The target is the type VI secretion system tube protein Hcp from Tabrizicola sp.

Target sequence: MAAGIFIDLGNGIKGESTQVGYEDHIAASSLQWGVGRGIGSFTSGIRETSRPNFSELTFTKTVDISTNDILVAMSKGKALATVMISFVRDNGEDGFTFLTYELSDVFISSYSASSGGETPMESVSLNYAKIKSVYKKLGSDHSDSGENEFEYDLKAQV

Starting minibinder: QDYSNVILAIKADGEQYLSFSLTKEFLEENPDIVADAASKGNRLVQAIINGEDVLEVLEELEKQ

Structure prediction before any mutation:
């Protein structure tokens, strides 16, 4: 049965996923990010809202073969041109990818690990210059275009 | 441990905030809820980008 959160950091950084279609991806245990905008703030001109503020994206994973490569990339300040995150739900077959995030111009901004005597859990944060999110409705798998998407360039603020 | 939050639309005085937070376990157990949240979440993020009122957009989405 196929369900999960799979991350391709590119740059030769491989995880241990054996999921069909996501072999060698990082299998994440959780993922979080957010976005906000001040409403009712006033600035000169005609705008009524502040600029949107996107948080860094944080995922968790257990220690695997990607751990040392992540630490090396972070310590070197290596730019990761494209990071793909795929959300797969069980469809009784190989799984259906219903949501993808494409992050552009990515840096690994933080790493931490913790353990209470069990397998260590790692937390990795990604700083990105652009995010594109594509949702795909189950039953629309004959189309490559996303049915519902957003895209935002944090550097250009558009 | 298991946090059952997927997407939260928070309206505080003078600010709208969306949070997307998901565990693998919640996705495995609640795929339809997560898919619906992802669909509505993408439209709501677009609303934030465009300066729309997130709660008004959410109300519109729930009528469909």
């Amino acid at each position: 049965m196929a369900a999960g959160i799979f991350i391709d950091l590119g740059n030769g950084i491989k995880g241990e996923s054996t999921q069909v279609g996501y072999e060698d991806h990082i299998a994440a245990s959780s993922l979080q990010w957010g976005v906000g905008r001040g409403i009712g703030s006033f600035t000169s001109g005609i705008r009524e809202t502040s600029r949107p503020n996107f948080s860094e994206l944080t995922f968790t994973k257990t220690v695997d073969i990607s751990t040392n490569d992540i630490l090396v990339a972070m310590s070197k300040g290596k730019a990761l041109a494209t990071v793909m995150i795929s959300f797969v739900r069980d469809n009784g077959e190989d799984g259906f990818t219903f949501l993808t995030y494409e992050l552009s111009d990515v840096f690994i901004s933080s790493y931490s690990a913790s353990s209470g005597g069990e397998t260590p859990m790692e937390s990795v944060s990604l700083n990105y210059a652009k995010i594109k999110s594509v949702y795909k409705k189950l039953g629309s798998d004959h189309s490559d275009s996303g049915e519902n998407e957003f895209e935002y360039d944090l550097k250009a603020q558009v | 441990q298991d946090y059952s939050n997927v997407i939260l639309a928070i309206k505080a005085d003078g600010e709208q905030y969306l949070s997307f937070s998901l565990t693998k376990e919640f996705l495995e157990e609640n795929p339809d809820i997560v898919a619906d949240a992802a669909s509505k979440g993408n439209r709501l993020v677009q609303a934030i980008i465009n300066g729309e009122d997130v709660l008004e957009v959410l109300e519109e989405l729930e009528k469909q």

Every structure and every effect on binding described here comes from computation, not experiment.

Q: In the first round, would leucine in place of the binder's Asn42 be a gain or a loss for binding?

A: A large predicted loss. From helix 3, Asn42 hydrogen-bonds to the target's Ser133 and Asn148 backbone. Leucine rests against target Tyr135, Asn148 and Glu149, but its side chain cannot form those bonds, which probably explains the cost.

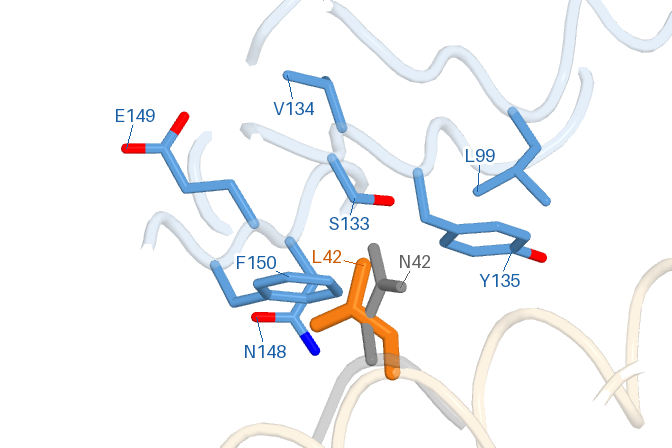
Leucine (orange) in place of Asn42 (gray), with target residues including Ser133, Tyr135 and Asn148 in blue. Throughout, dashed lines are the polar contacts of just the one model drawn; the text follows the consensus of the predictions, so the two can differ.

Q: Only variants that improve binding are worth keeping. Does one with valine in place of Ser21, methionine in place of Ala35, valine in place of Asn42 and arginine in place of Ile49 qualify?

A: It doesn't; predicted binding falls sharply. No reliable bound arrangement emerges. Losing Asn42's hydrogen bonds may hurt, as may putting a charge where Ile49 meets the target's aromatic Phe54, Phe150 and Tyr152, but the effects cannot be separated.

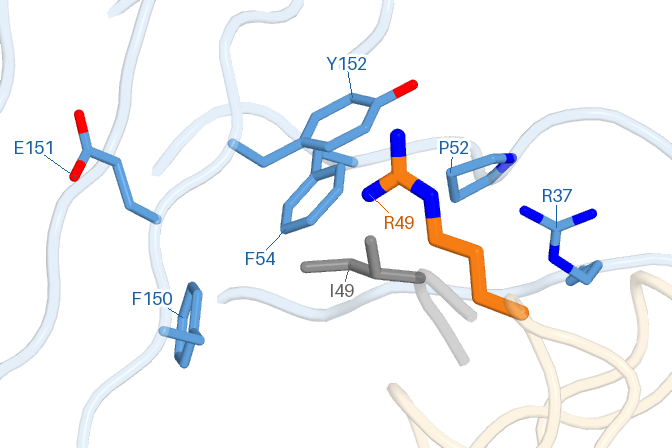
Arginine in place of Ile49, overlaid on the earlier pose beside target Phe54, Phe150 and Tyr152.

Q: How does alanine in place of Val45 alter the interaction?

A: The modelled interaction is greatly diminished. Val45, in helix 3, nestles among the target's Trp33, Val35, Phe54 and Phe150. Alanine is probably too small to fill this hydrophobic patch, and the variant cannot be placed with confidence.

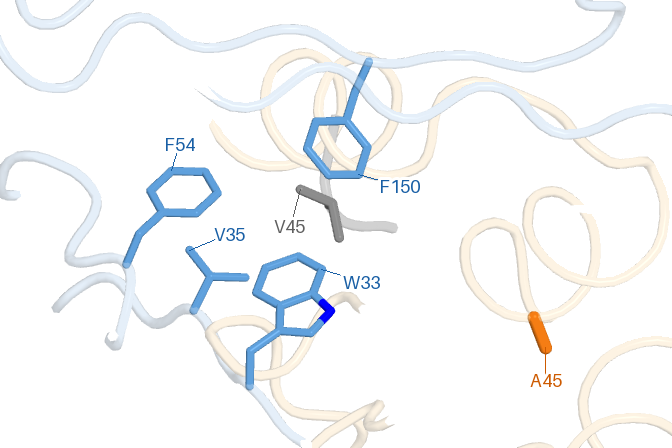
Alanine in place of Val45, overlaid on the earlier pose among target Trp33, Val35, Phe54 and Phe150.

Q: With lysine in place of Val34, would the binder hold on more firmly?

A: No, it is predicted to hold far less firmly. Val34, in helix 3, leans on target Phe98, whereas lysine finds no lasting partner. The binder's Phe20 also loses touch with target Phe87, Leu99 and Tyr101, suggesting that a long, charged side chain here unsettles the hydrophobic packing.

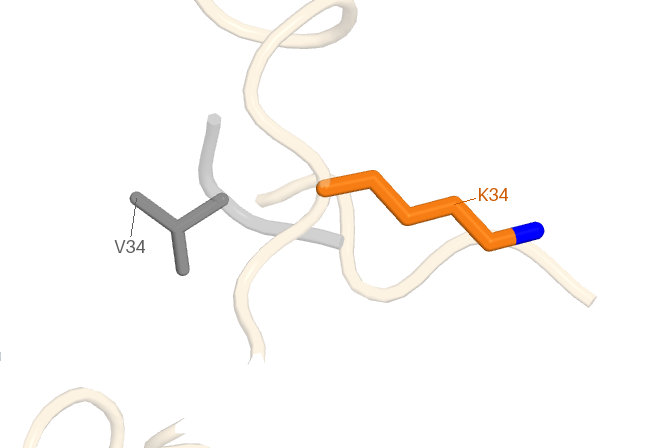
Lysine in place of Val34, with the old binder overlaid on the new pose and no target residue near enough to draw.

Q: Consider alanine in place of Lys24: does binding drop?

A: No, predicted binding climbs. This helix 2 position keeps its backbone hydrogen bond to target Ser29 and now also touches target Ile5. The binder's Glu28 reaches target Ala3, and its Asn42 gains a hydrogen bond to target Asn148. The smaller side chain may let the helix settle closer. The edit is carried forward.

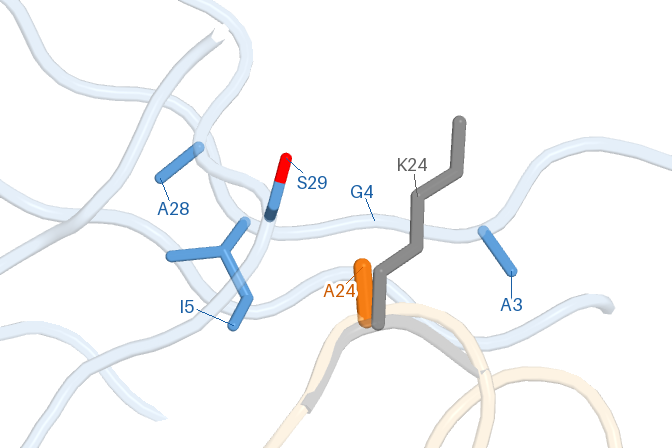
Alanine in place of Lys24, near target Ala3, Ile5 and Ser29.

Q: Could glutamate in place of Leu22 weaken the interaction?

A: Yes, it is expected to be far weaker than in the best design so far. Leu22, in strand 2, pairs its backbone with target Leu31 and lays its side chain against target Ile5 and Phe87. The variant has no convincing fit, plausibly because burying a charge there is costly.

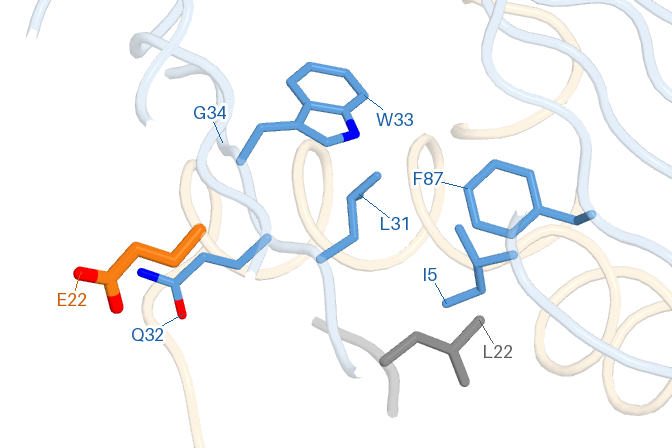
Glutamate in place of Leu22, overlaid on the earlier pose near target Ile5, Leu31 and Phe87.

Q: Would lysine in place of Leu18, glycine in place of Ala35, glutamate in place of Arg43 and phenylalanine in place of Gln46 be a gain or a loss?

A: A large computed loss. Beforehand, Leu18 lies against target Val35, Ala35 meets target Phe98, and Gln46 hydrogen-bonds to the backbone of target Glu149. Afterward, no dependable complex forms. Glycine may also loosen helix 3, but no single edit can be blamed.

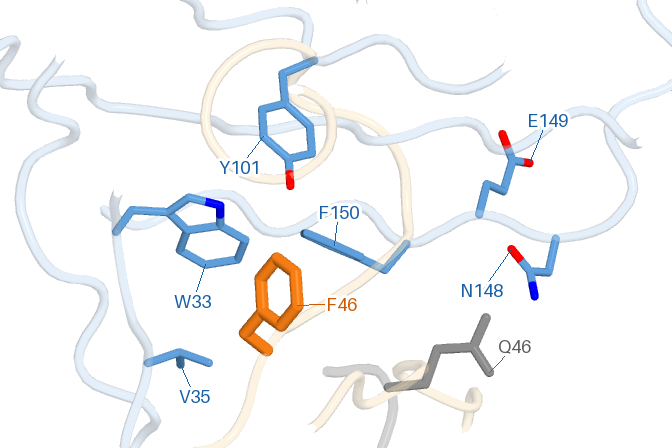
Phenylalanine in place of Gln46, overlaid on the earlier pose near target Asn148, Glu149 and Phe150.

Q: Does a variant with tryptophan in place of Leu22, threonine in place of Glu28, serine in place of Ala35 and phenylalanine in place of Ala38 qualify as an improvement?

A: It doesn't; predicted binding drops steeply. Both new aromatic rings press on target Phe87, while the binder's Phe20 loses that residue and target Tyr101. The added bulk may crowd Phe20 out, though this round isolates none of the edits.

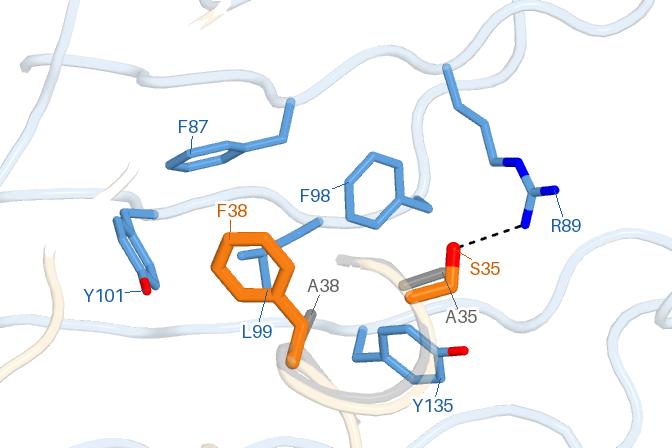
Phenylalanine in place of Ala38 and serine in place of Ala35, near target Phe87, Phe98 and Tyr135.

Q: What does valine in place of Leu27 do to the interaction?

A: The modelled interaction is diminished. This helix 2 position keeps target Phe98 but trades target Gly4 for Ile5, and the binder's Phe20 again loses target Phe87 and Tyr101. The shorter side chain may shift how the binder sits.

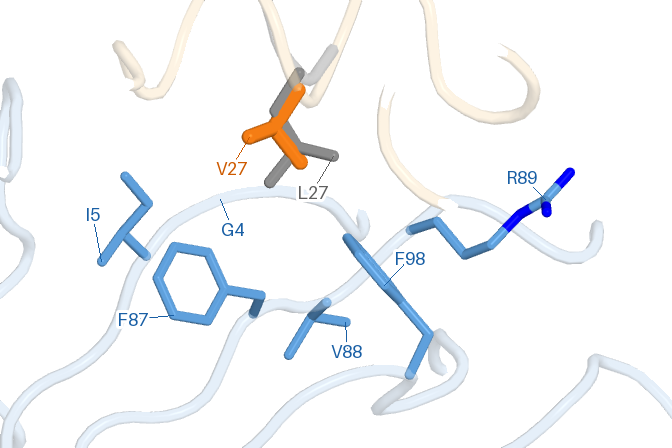
Valine in place of Leu27, near target Gly4, Ile5 and Phe98.

Q: With tryptophan in place of Tyr17, histidine in place of Phe20, methionine in place of Leu22 and isoleucine in place of Gln46, would the binder grip more firmly?

A: No, the predicted grip is much weaker, with no trustworthy placement. Phe20, in strand 2, normally sits among the target's Leu31, Trp33, Phe87, Leu99 and Tyr101. A smaller, polar histidine probably suits that pocket poorly, although the other edits may contribute.

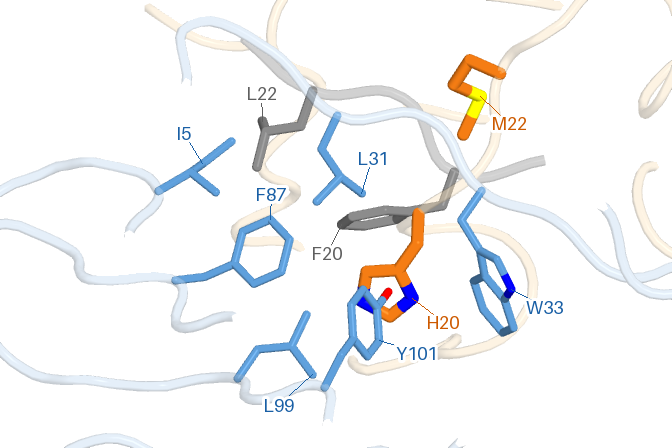
Histidine in place of Phe20 and methionine in place of Leu22, near target Leu31, Trp33 and Phe87.

Q: Consider alanine in place of Val34: does binding drop?

A: No, computed binding rises, and the edit joins Ala24 in the best design so far. Alanine only grazes target Phe98, and packing on target Ile5 and Tyr101 is lost elsewhere, so the contacts do not explain the gain. They do suggest that lysine's earlier trouble came from its length or charge rather than from losing Phe98.

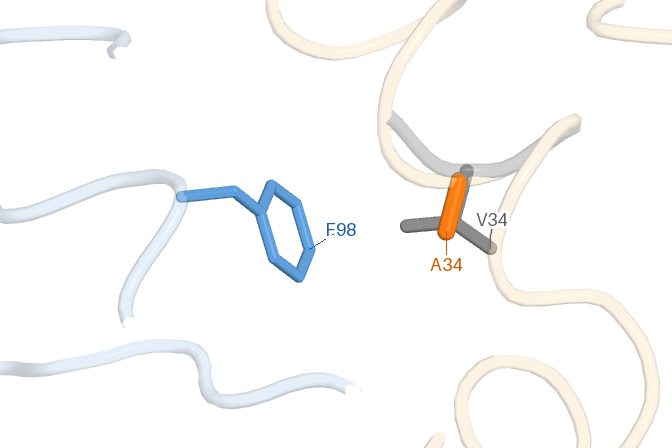
Alanine in place of Val34, beside target Phe98.

Q: Could valine in place of Leu27, lysine in place of Glu28, serine in place of Asn42 and leucine in place of Ile49 weaken the interaction?

A: Yes, they are predicted to weaken it greatly. Serine still bonds to target Asn148 but misses Ser133 and Phe150, and the binder's Ser39 loses its bonds to Asn148. Leucine keeps Ile49's aromatic partners. The thinner polar network is a plausible cause, alongside Val27, which was unfavorable alone.

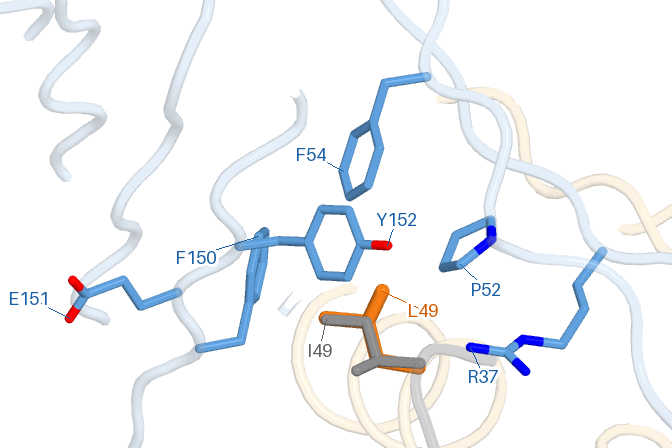
Leucine in place of Ile49, near target Pro52, Phe54, Phe150 and Tyr152.

Q: Would arginine in place of Glu15 be a gain or a loss?

A: A predicted loss. Glu15, in strand 2, rests on target Gly38, while arginine merely brushes target Arg37 and Gly38. The binder's Phe20 also loses target Leu31. Looser packing may be responsible.

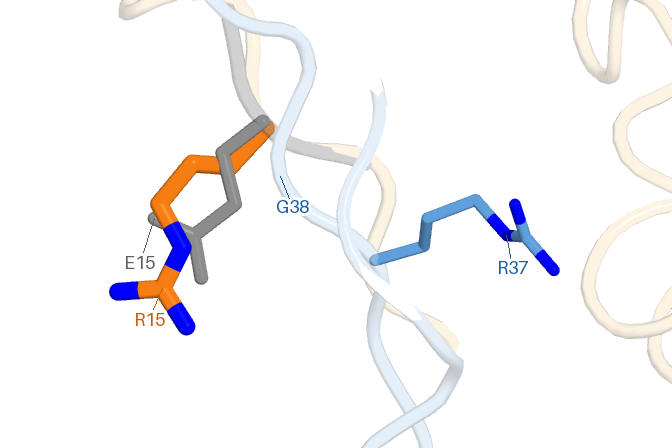
Arginine in place of Glu15, beside target Arg37 and Gly38.

Q: Does valine in place of the binder's Ala35 qualify as an improvement?

A: It doesn't; modelled binding falls a long way. Alanine touches target Phe98, and valine adds target Arg89 and Tyr135. Yet the binder's Gly14 loses its backbone bond to target Ile39, and its Ser39 loses a bond to target Asn148. The extra bulk may act as a wedge under helix 3.

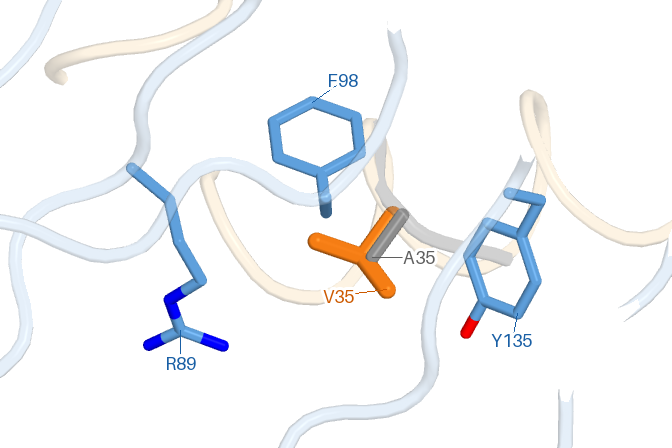
Valine in place of Ala35, near target Arg89, Phe98 and Tyr135.

Q: How does lysine in place of Gln46 alter the interaction?

A: The computed interaction is diminished. In the best design so far, this helix 3 glutamine only skims target Glu149 and Phe150. Lysine lies against both, so the local contacts do not explain the loss, though the binder's Phe20 does slip from target Leu31.

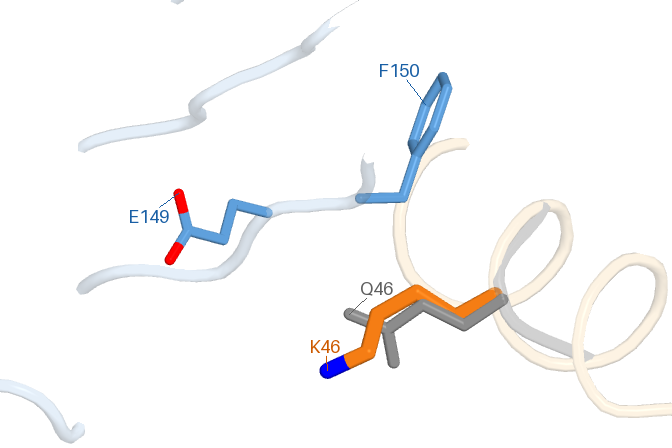
Lysine in place of Gln46, beside target Glu149 and Phe150.

Q: With lysine in place of Leu8, arginine in place of Ile10, arginine in place of Glu15 and aspartate in place of Asn50, would the binder hold on more firmly?

A: Yes, it is predicted to hold more firmly, and all four edits are kept. Binder positions 8 and 10, in strand 1, make no lasting target contact before or after. Arg15 now lies against target Arg37 and Gly38. Asp50, like the asparagine before it, only brushes Arg37, though it offers an opposite charge. Since Arg15 alone was a loss, its effect may depend on its companions, and no one edit earns the credit.

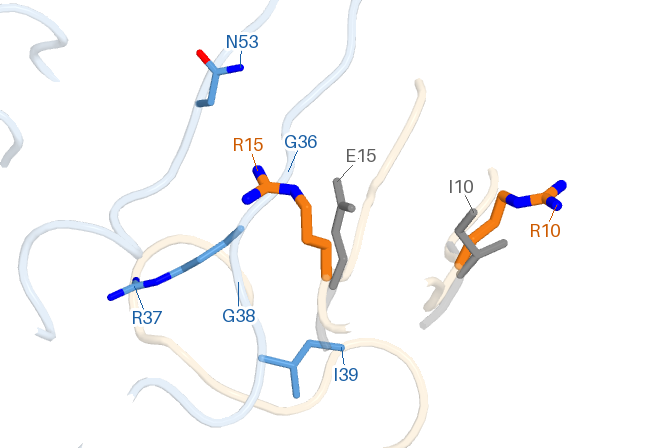
Arginine in place of both Glu15 and Ile10, with target Arg37, Gly38 and Ile39.

The best design overall combines those four edits with Ala24 and Ala34. Its modelled interface is confident, and it is predicted to bind far better than the start.

Final minibinder: QDYSNVIKARKADGRQYLSFSLTAEFLEENPDIAADAASKGNRLVQAIIDGEDVLEVLEELEKQ

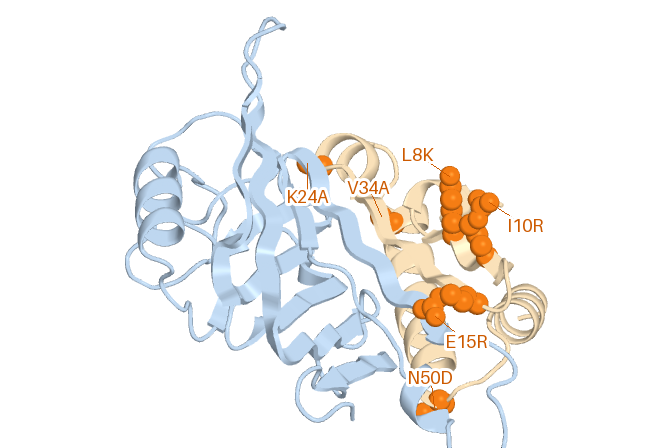
The final complex, with the target pale blue, the binder pale orange and side chains that differ from the start as orange spheres.

Against this target, the predictions favor a binder that pairs its backbone along the target's strand, from Ser29 through to Ile39, with a helix covering the hydrophobic surface alongside. On the binder, they favor an aromatic ring at position 20, leucines at 22 and 27, and branched hydrophobic side chains at 45 and 49. Position 42 does best with asparagine, which together with the binder's Ser39 supplies hydrogen bonds around target Ser133 and Asn148. Small alanines suit binder positions 24, 34, 35 and 38. For positions 20, 38 and 49, the evidence comes only from contacts and combined edits.

The predictions disfavor charge at binder positions 22 and 34, extra bulk at 35, shorter side chains at 27 and 45, a nonpolar residue at 42 and lysine at 46. Extra contact at an edited position is not enough, since it can come with lost packing or hydrogen bonds elsewhere.